# A minibinder for ribosomal protein uL22c

The target is large ribosomal subunit protein uL22c from Cyanidioschyzon merolae.

Target sequence: MKYQAKYIRMSPTKVRRVVRLLDGMTYEKASQVVRFLPYRAATCVAKLLKSVNAQATQRVHFYVDQAPTLKRIRARAQSRAYPIKKRCCHITLEI

Starting binder sequence: SSEDERRERRLRRRAMDAYLRVAVKYVDVSNGIKALRAAGKSSSEDAKTLQRKMAKLQYLKKVKARLRKASGGELEALLREYIAIVDSV

Backbone model:
């Protein structure tokens, strides 16, 4: 079974650090551990875990892919516009 | 300087990895305590060992709060203390 959260506005690198910690854990343990991680990247993974009805003993595996980068122009208080890149990712949970 | 900035970035990355290790240890110790309690073994030597580990993990919350505010040499010293305690759990 594969479950996905697509177009998450979070760096793939930051999310990968979280999911590599959780990879291969049981669903129950991964859900417990991710709650102690007060990072935005961990919140994204926690939401994905919560969205599935998995048995406590099922093993979880994660894949993180890069999604298209959001490019924006931001005006600063000093009137200088500059481009801002917002990295995005897709998170796949495989049970 | 750019070397100072790179050093602080490396220290912050090491800190993040240590925080992740603490989360796993916290769950393992907490579950171990619960299992021993359910088995009627709350007074066992294993339970006492786990309670001492939990106390160290609780203390790390205070060290982490200081780490988040620190920079430079203070950051490095606090991180060394943090990692030493994590390794002892």
């Amino acid at each position: 079974m594969k479950y996905q959260a697509k177009y998450i506005r979070m760096s793939p690198t930051k999310v990968r650090r979280v999911v590599r910690l959780l990879d291969g854990m049981t669903y129950e343990k991964a859900s417990q551990v991710v709650r102690f991680l007060p990072y935005r990247a961990a919140t994204c993974v926690a939401k994905l875990l919560k969205s599935v009805n998995a048995q406590a003993t099922q093993r979880v595996h994660f894949y993180v892919d890069q999604a298209p980068t959001l490019k924006r122009i931001r005006a600063r208080a000093q009137s200088r516009a500059y481009p801002i890149k917002k990295r995005c990712c897709h998170i796949t949970l495989e049970i | 300087s750019s070397e100072d900035e790179r050093r602080e970035r490396r220290l912050r990355r090491r800190a993040m990895d240590a925080y992740l290790r603490v989360a796993v240890k916290y769950v393992d110790v907490s579950n171990g305590i619960k299992a021993l309690r359910a088995a009627g073994k709350s007074s066992s030597e294993d339970a006492k060992t786990l309670q001492r580990k939990m106390a160290k993990l609780q203390y790390l919350k205070k060290v982490k709060a200081r780490l988040r505010k620190a920079s430079g040499g203070e950051l490095e010293a606090l991180l060394r203390e943090y990692i030493a305690i994590v390794d002892s759990v």

Every structure and every effect on binding described here is computed, not measured.

## The first helix and its target partners

The first variant combines V27->E and D28->I. In the parent, meaning the best design so far, binder V27 rests against target Q32, V33 and F36, while D28 forms a salt bridge with target K29. With these mutations, predicted binding weakens sharply, and no reliable bound arrangement emerges. Putting a charge in a largely nonpolar site and removing an ion pair could both contribute.

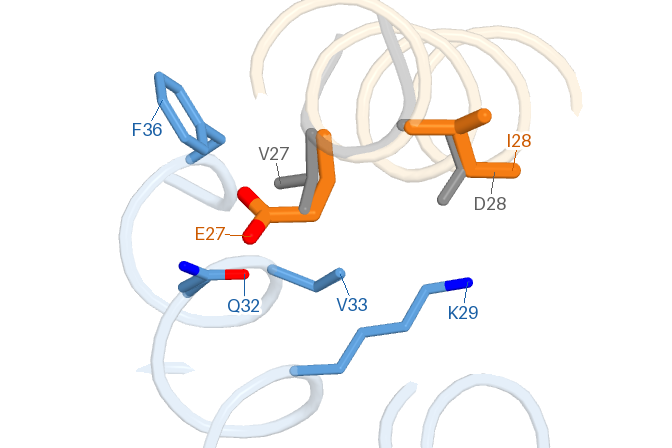
V27->E and D28->I on the parent's pose, with old side chains gray, new ones orange, and target K29, Q32, V33 and F36 blue. The close-ups each come from a single predicted structure, whose polar contacts are dashed; only those that persist from model to model count as bonds in the text.

Y19->L and N31->Q alter a ring that lies against target Y39 and an amide that hydrogen-bonds to target Q32. Were the binder to take on both, the predicted result would be a large loss of binding. The complex becomes too uncertain to show whether the missing ring or the longer amide matters more.

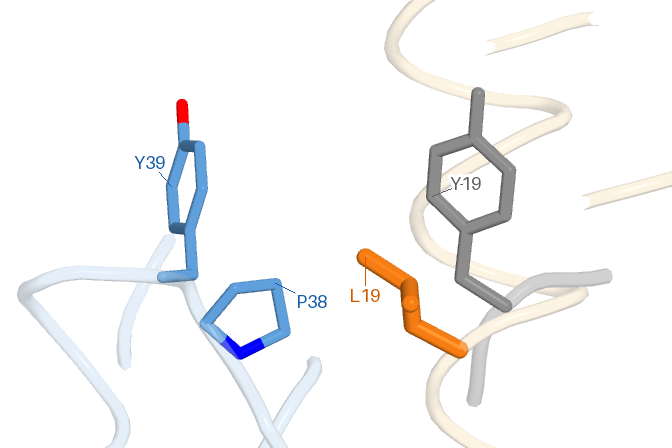
Y19->L beside target P38 and Y39.

A23->F enlarges a methyl group that touches target L37, and D28->L removes the partner of target K29. On the computed evidence, the pair is a heavy loss for binding. The binder has no dependable placement, perhaps because the ring crowds a close approach just as the salt bridge disappears.

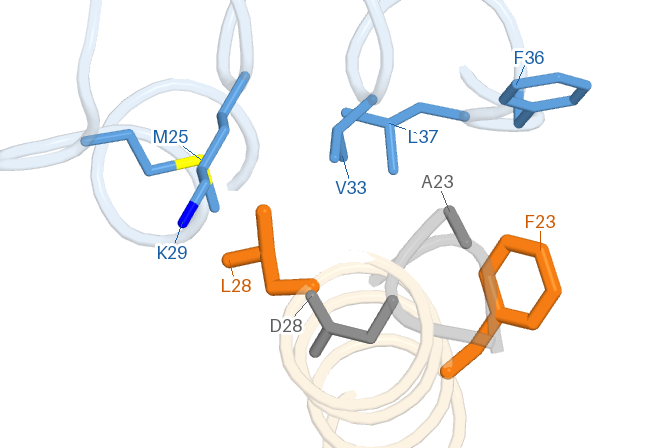
A23->F and D28->L with target M25, K29, V33, F36 and L37.

Y19->F takes the hydroxyl from the ring touching target Y39, while L20->D puts an acid where leucine meets target L21 and L37. The prediction is improved binding relative to the parent, and both mutations are carried forward.

Binder F19 has no consistent target contact. D20, however, forms a salt bridge with target R17, hydrogen-bonds to target Y39, and lies against both that tyrosine and L21. Binder M16 gains a backbone hydrogen bond to target R17, and binder R13 no longer holds its positive charge near that arginine. A carboxylate plausibly suits this edge of the nonpolar patch because a cation and a hydroxyl are both within reach, although the two mutations are not tested separately.

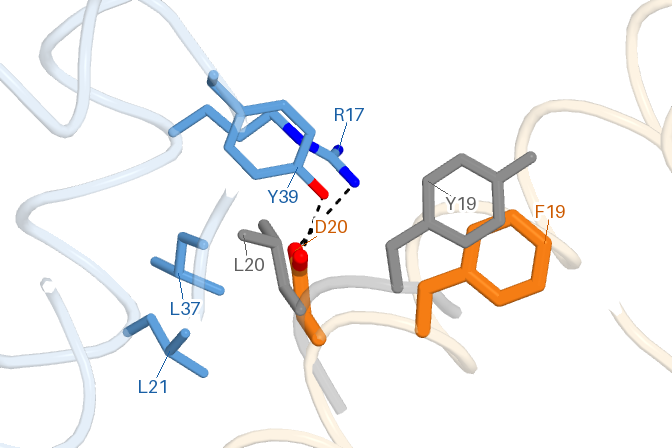
Y19->F and L20->D with target R17, L21, L37 and Y39.

In the new parent, binder V27 touches target Q32 and V33, and D28 still pairs with target K29. As for V27->A with D28->N, the binder is predicted to end up binding far worse. Its position is unresolved. Alanine probably fills less of the site, and asparagine keeps the shape of aspartate without its charge.

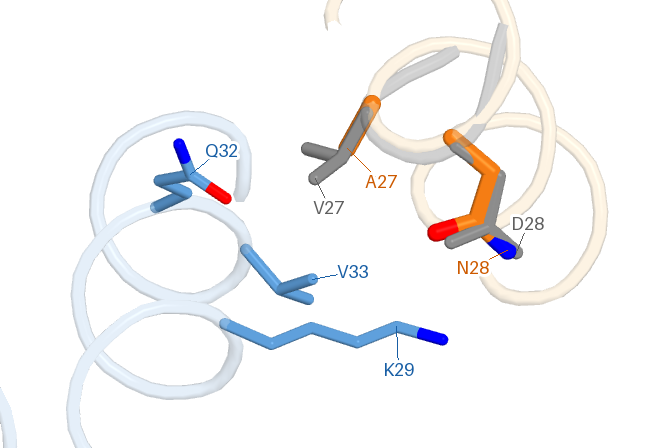
V27->A and D28->N on the parent's pose, near target K29, Q32 and V33.

A23->M and V24->W enlarge neighbouring binder residues, the first now touching target F36 and the second target L21, M25 and V33. With both in place, modelled binding falls steeply, leaving no trustworthy complex. Since the replacements remain hydrophobic, excess bulk is the likelier difficulty.

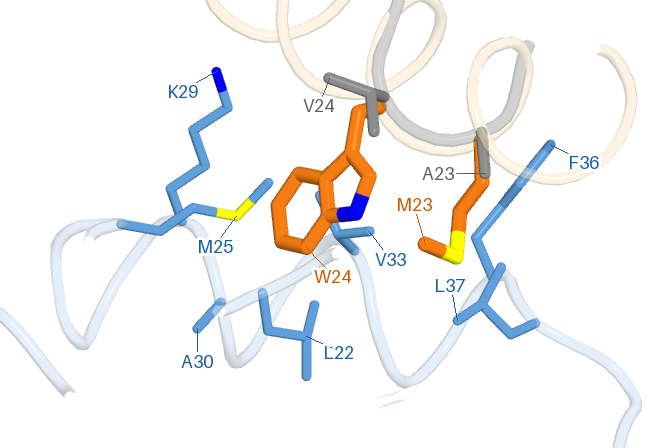
A23->M and V24->W on the parent's pose, among target L22, M25, K29, A30, V33, F36 and L37.

D20->Y replaces the acid that engages target R17, L21 and Y39, and A23->E replaces the alanine against target F36. Were the binder to adopt them, a severe loss of binding would be expected. No new contacts can be assigned, but the pair seems to remove a charge from a site that complements it and add one to a site that does not.

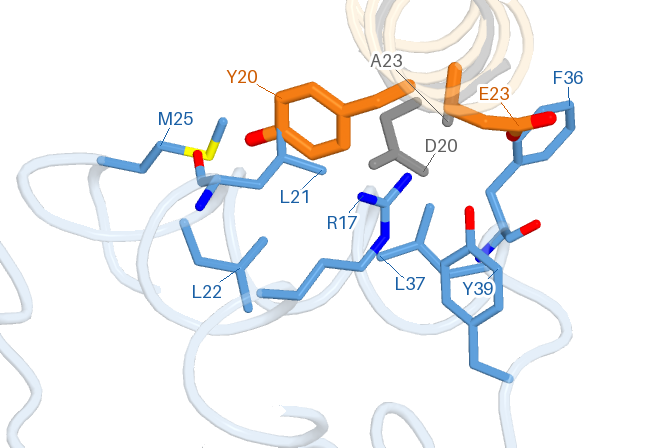
D20->Y and A23->E on the parent's pose, with target R17, L21, L22, M25, F36, L37 and Y39.

## The periphery and the region around target R17

S71->K lies in a binder loop and R80->K in the third helix, where neither original residue keeps contact with the target. By this prediction, they are a non-event for binding, and the parent is retained. Neither lysine engages the target, which probably explains the indifference.

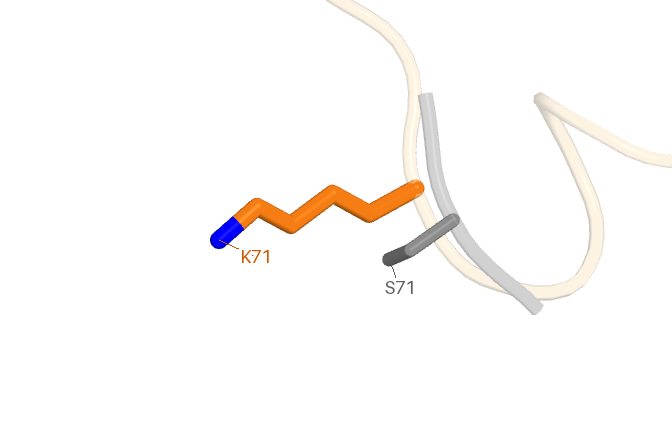
S71->K, with no target residue near enough to draw.

D20->N neutralizes the acid beside target R17 and Y39, while N31->R replaces the hydrogen-bond partner of target Q32. Computed binding is greatly weakened relative to the parent, and the docking is uncertain. Asparagine cannot preserve the salt bridge, and the arginine may be repelled by target K29; either could matter.

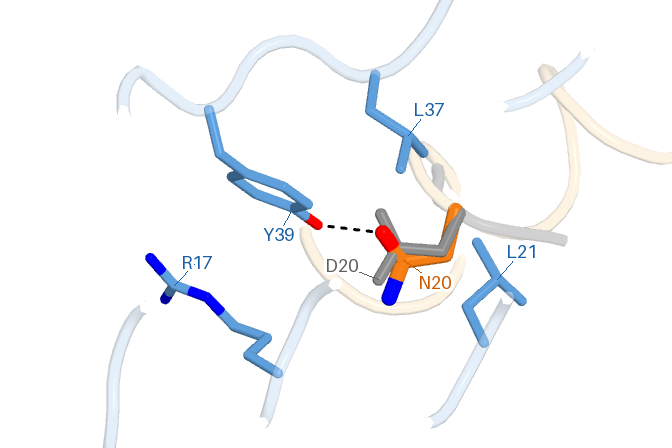
D20->N with target R17, L21, L37 and Y39.

Binder M16 touches target Y39 and makes a backbone hydrogen bond to target R17, whereas binder loop residue K41 has no lasting contact. As for M16->P with K41->N, the design comes out binding much worse in the prediction. No convincing complex forms. Proline lacks the amide hydrogen that a helix needs, so distortion of the first helix is a reasonable suspicion.

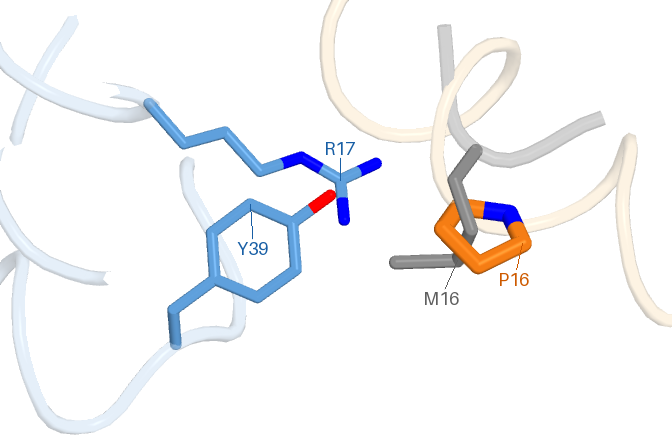
M16->P beside target R17 and Y39.

D17->W replaces a binder acid paired with target R17, and V27->L lengthens the side chain against target Q32 and V33. With this combination, predicted binding drops markedly, and the binder cannot be placed with confidence. An ion pair is forfeited, and leucine may fit poorly where the more compact valine sits.

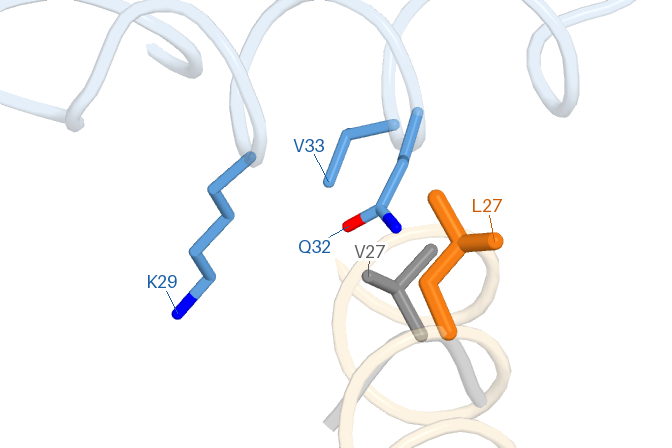
V27->L on the parent's pose, near target K29, Q32 and V33.

L75->I and A77->R change third-helix residues that have no regular target partner. Were the binder to accept them, the expected result would be essentially unchanged binding, so the parent stays. The new side chains also remain unengaged. Elsewhere, binder A23 gains contact with target L37, M16 loses target Y39, and D17 loses its bridge to target R17. These shifts may offset one another, or the lost contacts may contribute little.

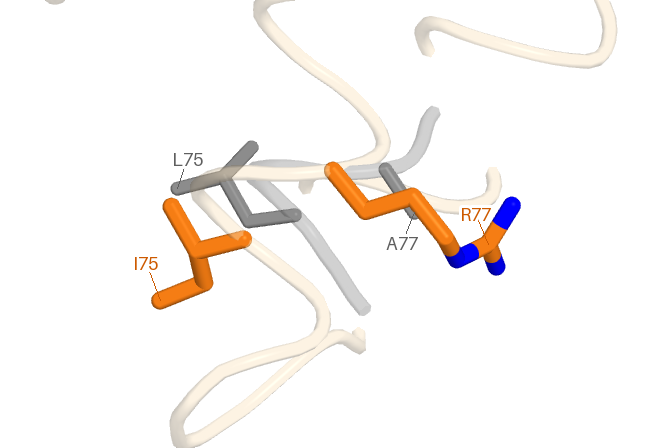
L75->I and A77->R, with no target residue in drawing range.

## Along the target surface from K29 to Y39

Y26->D replaces the binder ring lying on target F36, and D28->L again removes the acid facing target K29. Judged by the calculation, this is a major loss for binding. There is no credible bound geometry, plausibly because an aromatic contact and a salt bridge are given up together.

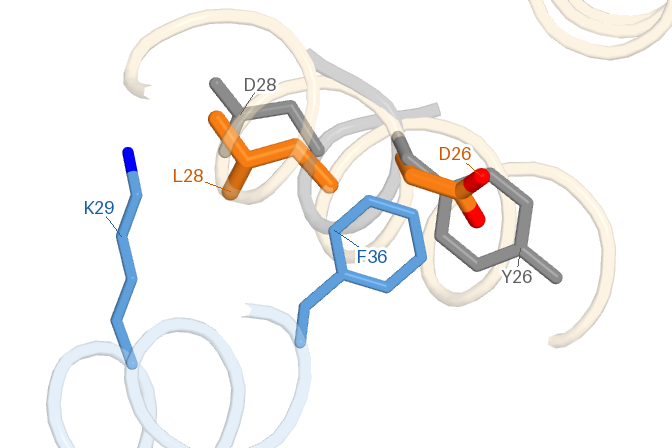
Y26->D and D28->L on the parent's pose, with target K29 and F36.

D17->N takes the charge from a partner of target R17, and A23->L enlarges the residue against target F36. The predicted verdict is binding far weaker than the parent's, with no settled orientation. Because the bridge from binder D17 lapses harmlessly in the L75->I, A77->R variant, crowding at position 23 is an attractive, though unproven, explanation.

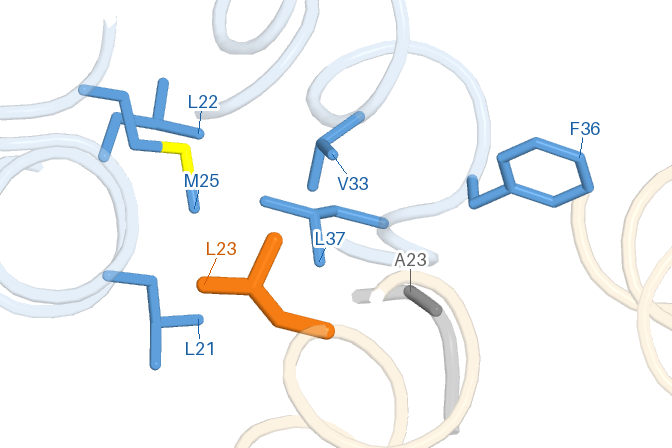
A23->L among target L21, L22, M25, V33, F36 and L37.

Binder M16 contacts target R17 and Y39, and at the other end of the interface N31 hydrogen-bonds to target Q32. As for M16->L with N31->L, the binder ends up with weaker modelled binding. L16 only grazes its two target neighbours, while L31 leans on target E28 and K29 and makes no bond to Q32. The new packing apparently fails to replace the reach of methionine and the polarity of asparagine.

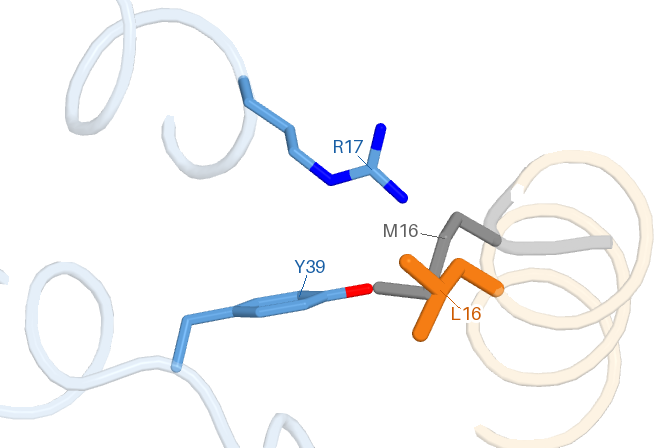
M16->L next to target R17 and Y39.

V27->L and N31->R now appear together, changing the valine against target Q32 and V33 and the asparagine bonded to that same glutamine. With the two combined, computed binding deteriorates badly. The contacts cannot be read reliably, but two larger side chains one helical turn apart may overfill this end of the interface.

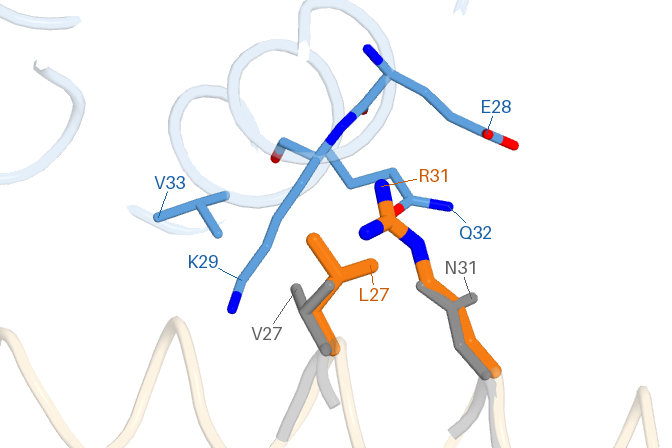
V27->L and N31->R on the parent's pose, facing target E28, K29, Q32 and V33.

## Around target F36 and P38

D4->A lies near the start of the binder's first helix and K64->Y in its second; neither original residue has a steady target contact. As the prediction has it, the pair is a large gain for binding, and this variant becomes the parent.

Binder A4 remains unengaged, but Y64 settles against target P38. Binder F19 gains packing with target F36 and L37, and M16 with target R17, while D20 stops packing against target Y39 but keeps the hydrogen bond. Aromatic faces pair well with proline rings, so Y64 plausibly broadens the interface. Alanine may also stabilize the first helix, however, and neither mutation is tested alone.

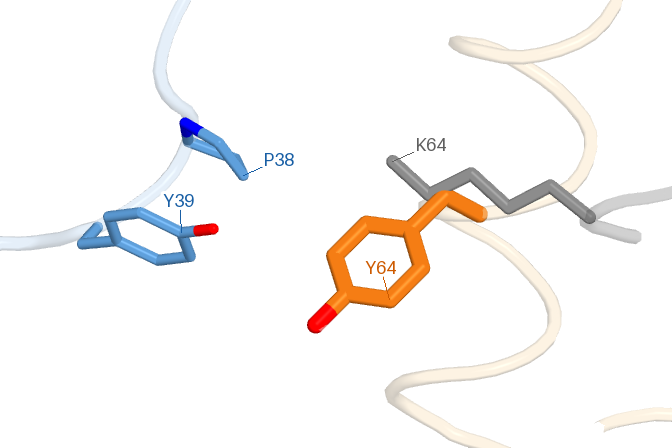
K64->Y beside target P38 and Y39.

A18->V changes a binder residue with no persistent target contact, and F19->A removes the ring now lying against target F36, L37 and P38. The calculation calls binding weakened relative to the parent. V18 finds no partner, and A19 retains only target P38. Binder A23 gains target L37, but binder R68 loses its contact with target P38. Thinner coverage of this nonpolar patch is the likely cost.

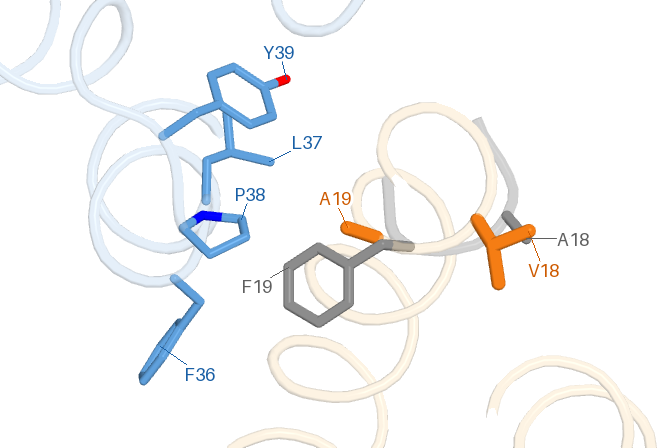
A18->V and F19->A with target F36, L37, P38 and Y39.

Binder A23 meets target F36, and V27 meets target Q32 and V33. As for A23->V with V27->G, the binder is expected to bind far worse, and its placement is indeterminate. Valine may crowd the first site, while glycine empties the second and tends to loosen helices.

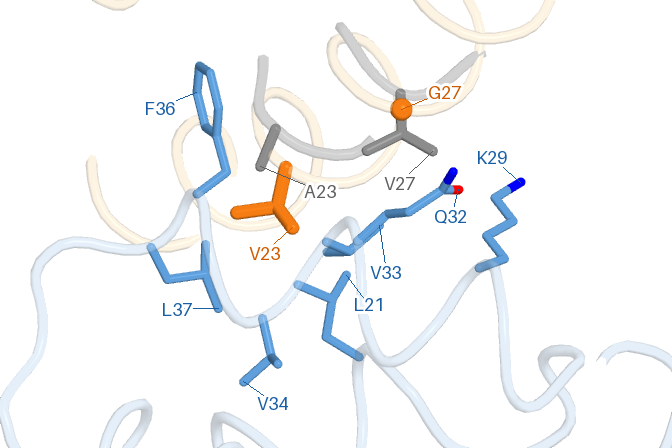
A23->V and V27->G on the parent's pose, with target L21, K29, Q32, V33, V34, F36 and L37.

## The interface as a whole

The best design carries D4->A, Y19->F, L20->D and K64->Y. It is predicted to bind far better than the starting binder, through a confidently modelled interface.

Final binder sequence: SSEAERRERRLRRRAMDAFDRVAVKYVDVSNGIKALRAAGKSSSEDAKTLQRKMAKLQYLKKVYARLRKASGGELEALLREYIAIVDSV

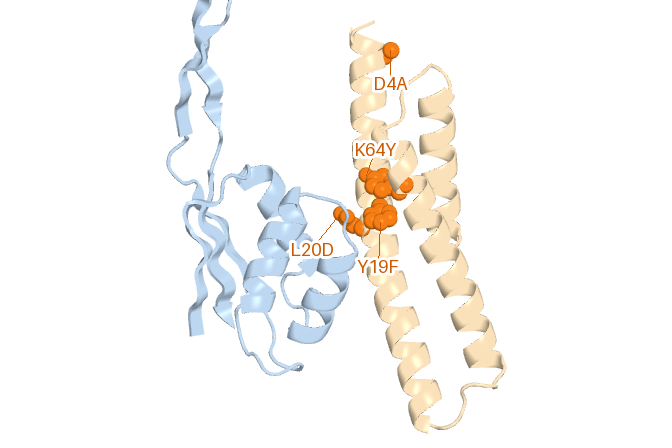
The final complex, with the target pale blue, the binder pale orange and side chains that differ from the start as orange spheres.

The predictions favor a helix with a nonpolar centre and matched polar groups at either end. Near target R17 and Y39, they favor aspartate at binder position 20, supported by the flexible M16 and by D17, whose salt bridge appears less essential. At the other end, they favor an acid at position 28 for target K29 and a short amide at position 31 for target Q32.

In the centre, the preferred binder side chains are compact: alanine at 23 and valines at 24 and 27, which together cover target L21, Q32, V33 and F36. Larger rings fit along the flank, where binder F19, Y26 and Y64 cover the target stretch from F36 to P38. Binder V22 and K61 add packing on target F36, and binder R68 on target P38.

The predictions disfavor variants that enlarge position 23 or 24, resize or charge position 27, remove the acid at 20 or 28, strip the ring from 19 or 26, or put proline in the contact helix. The changes tried at positions 71, 75, 77 and 80 make little computed difference. Because every variant carries two mutations, each of these positional preferences remains an inference.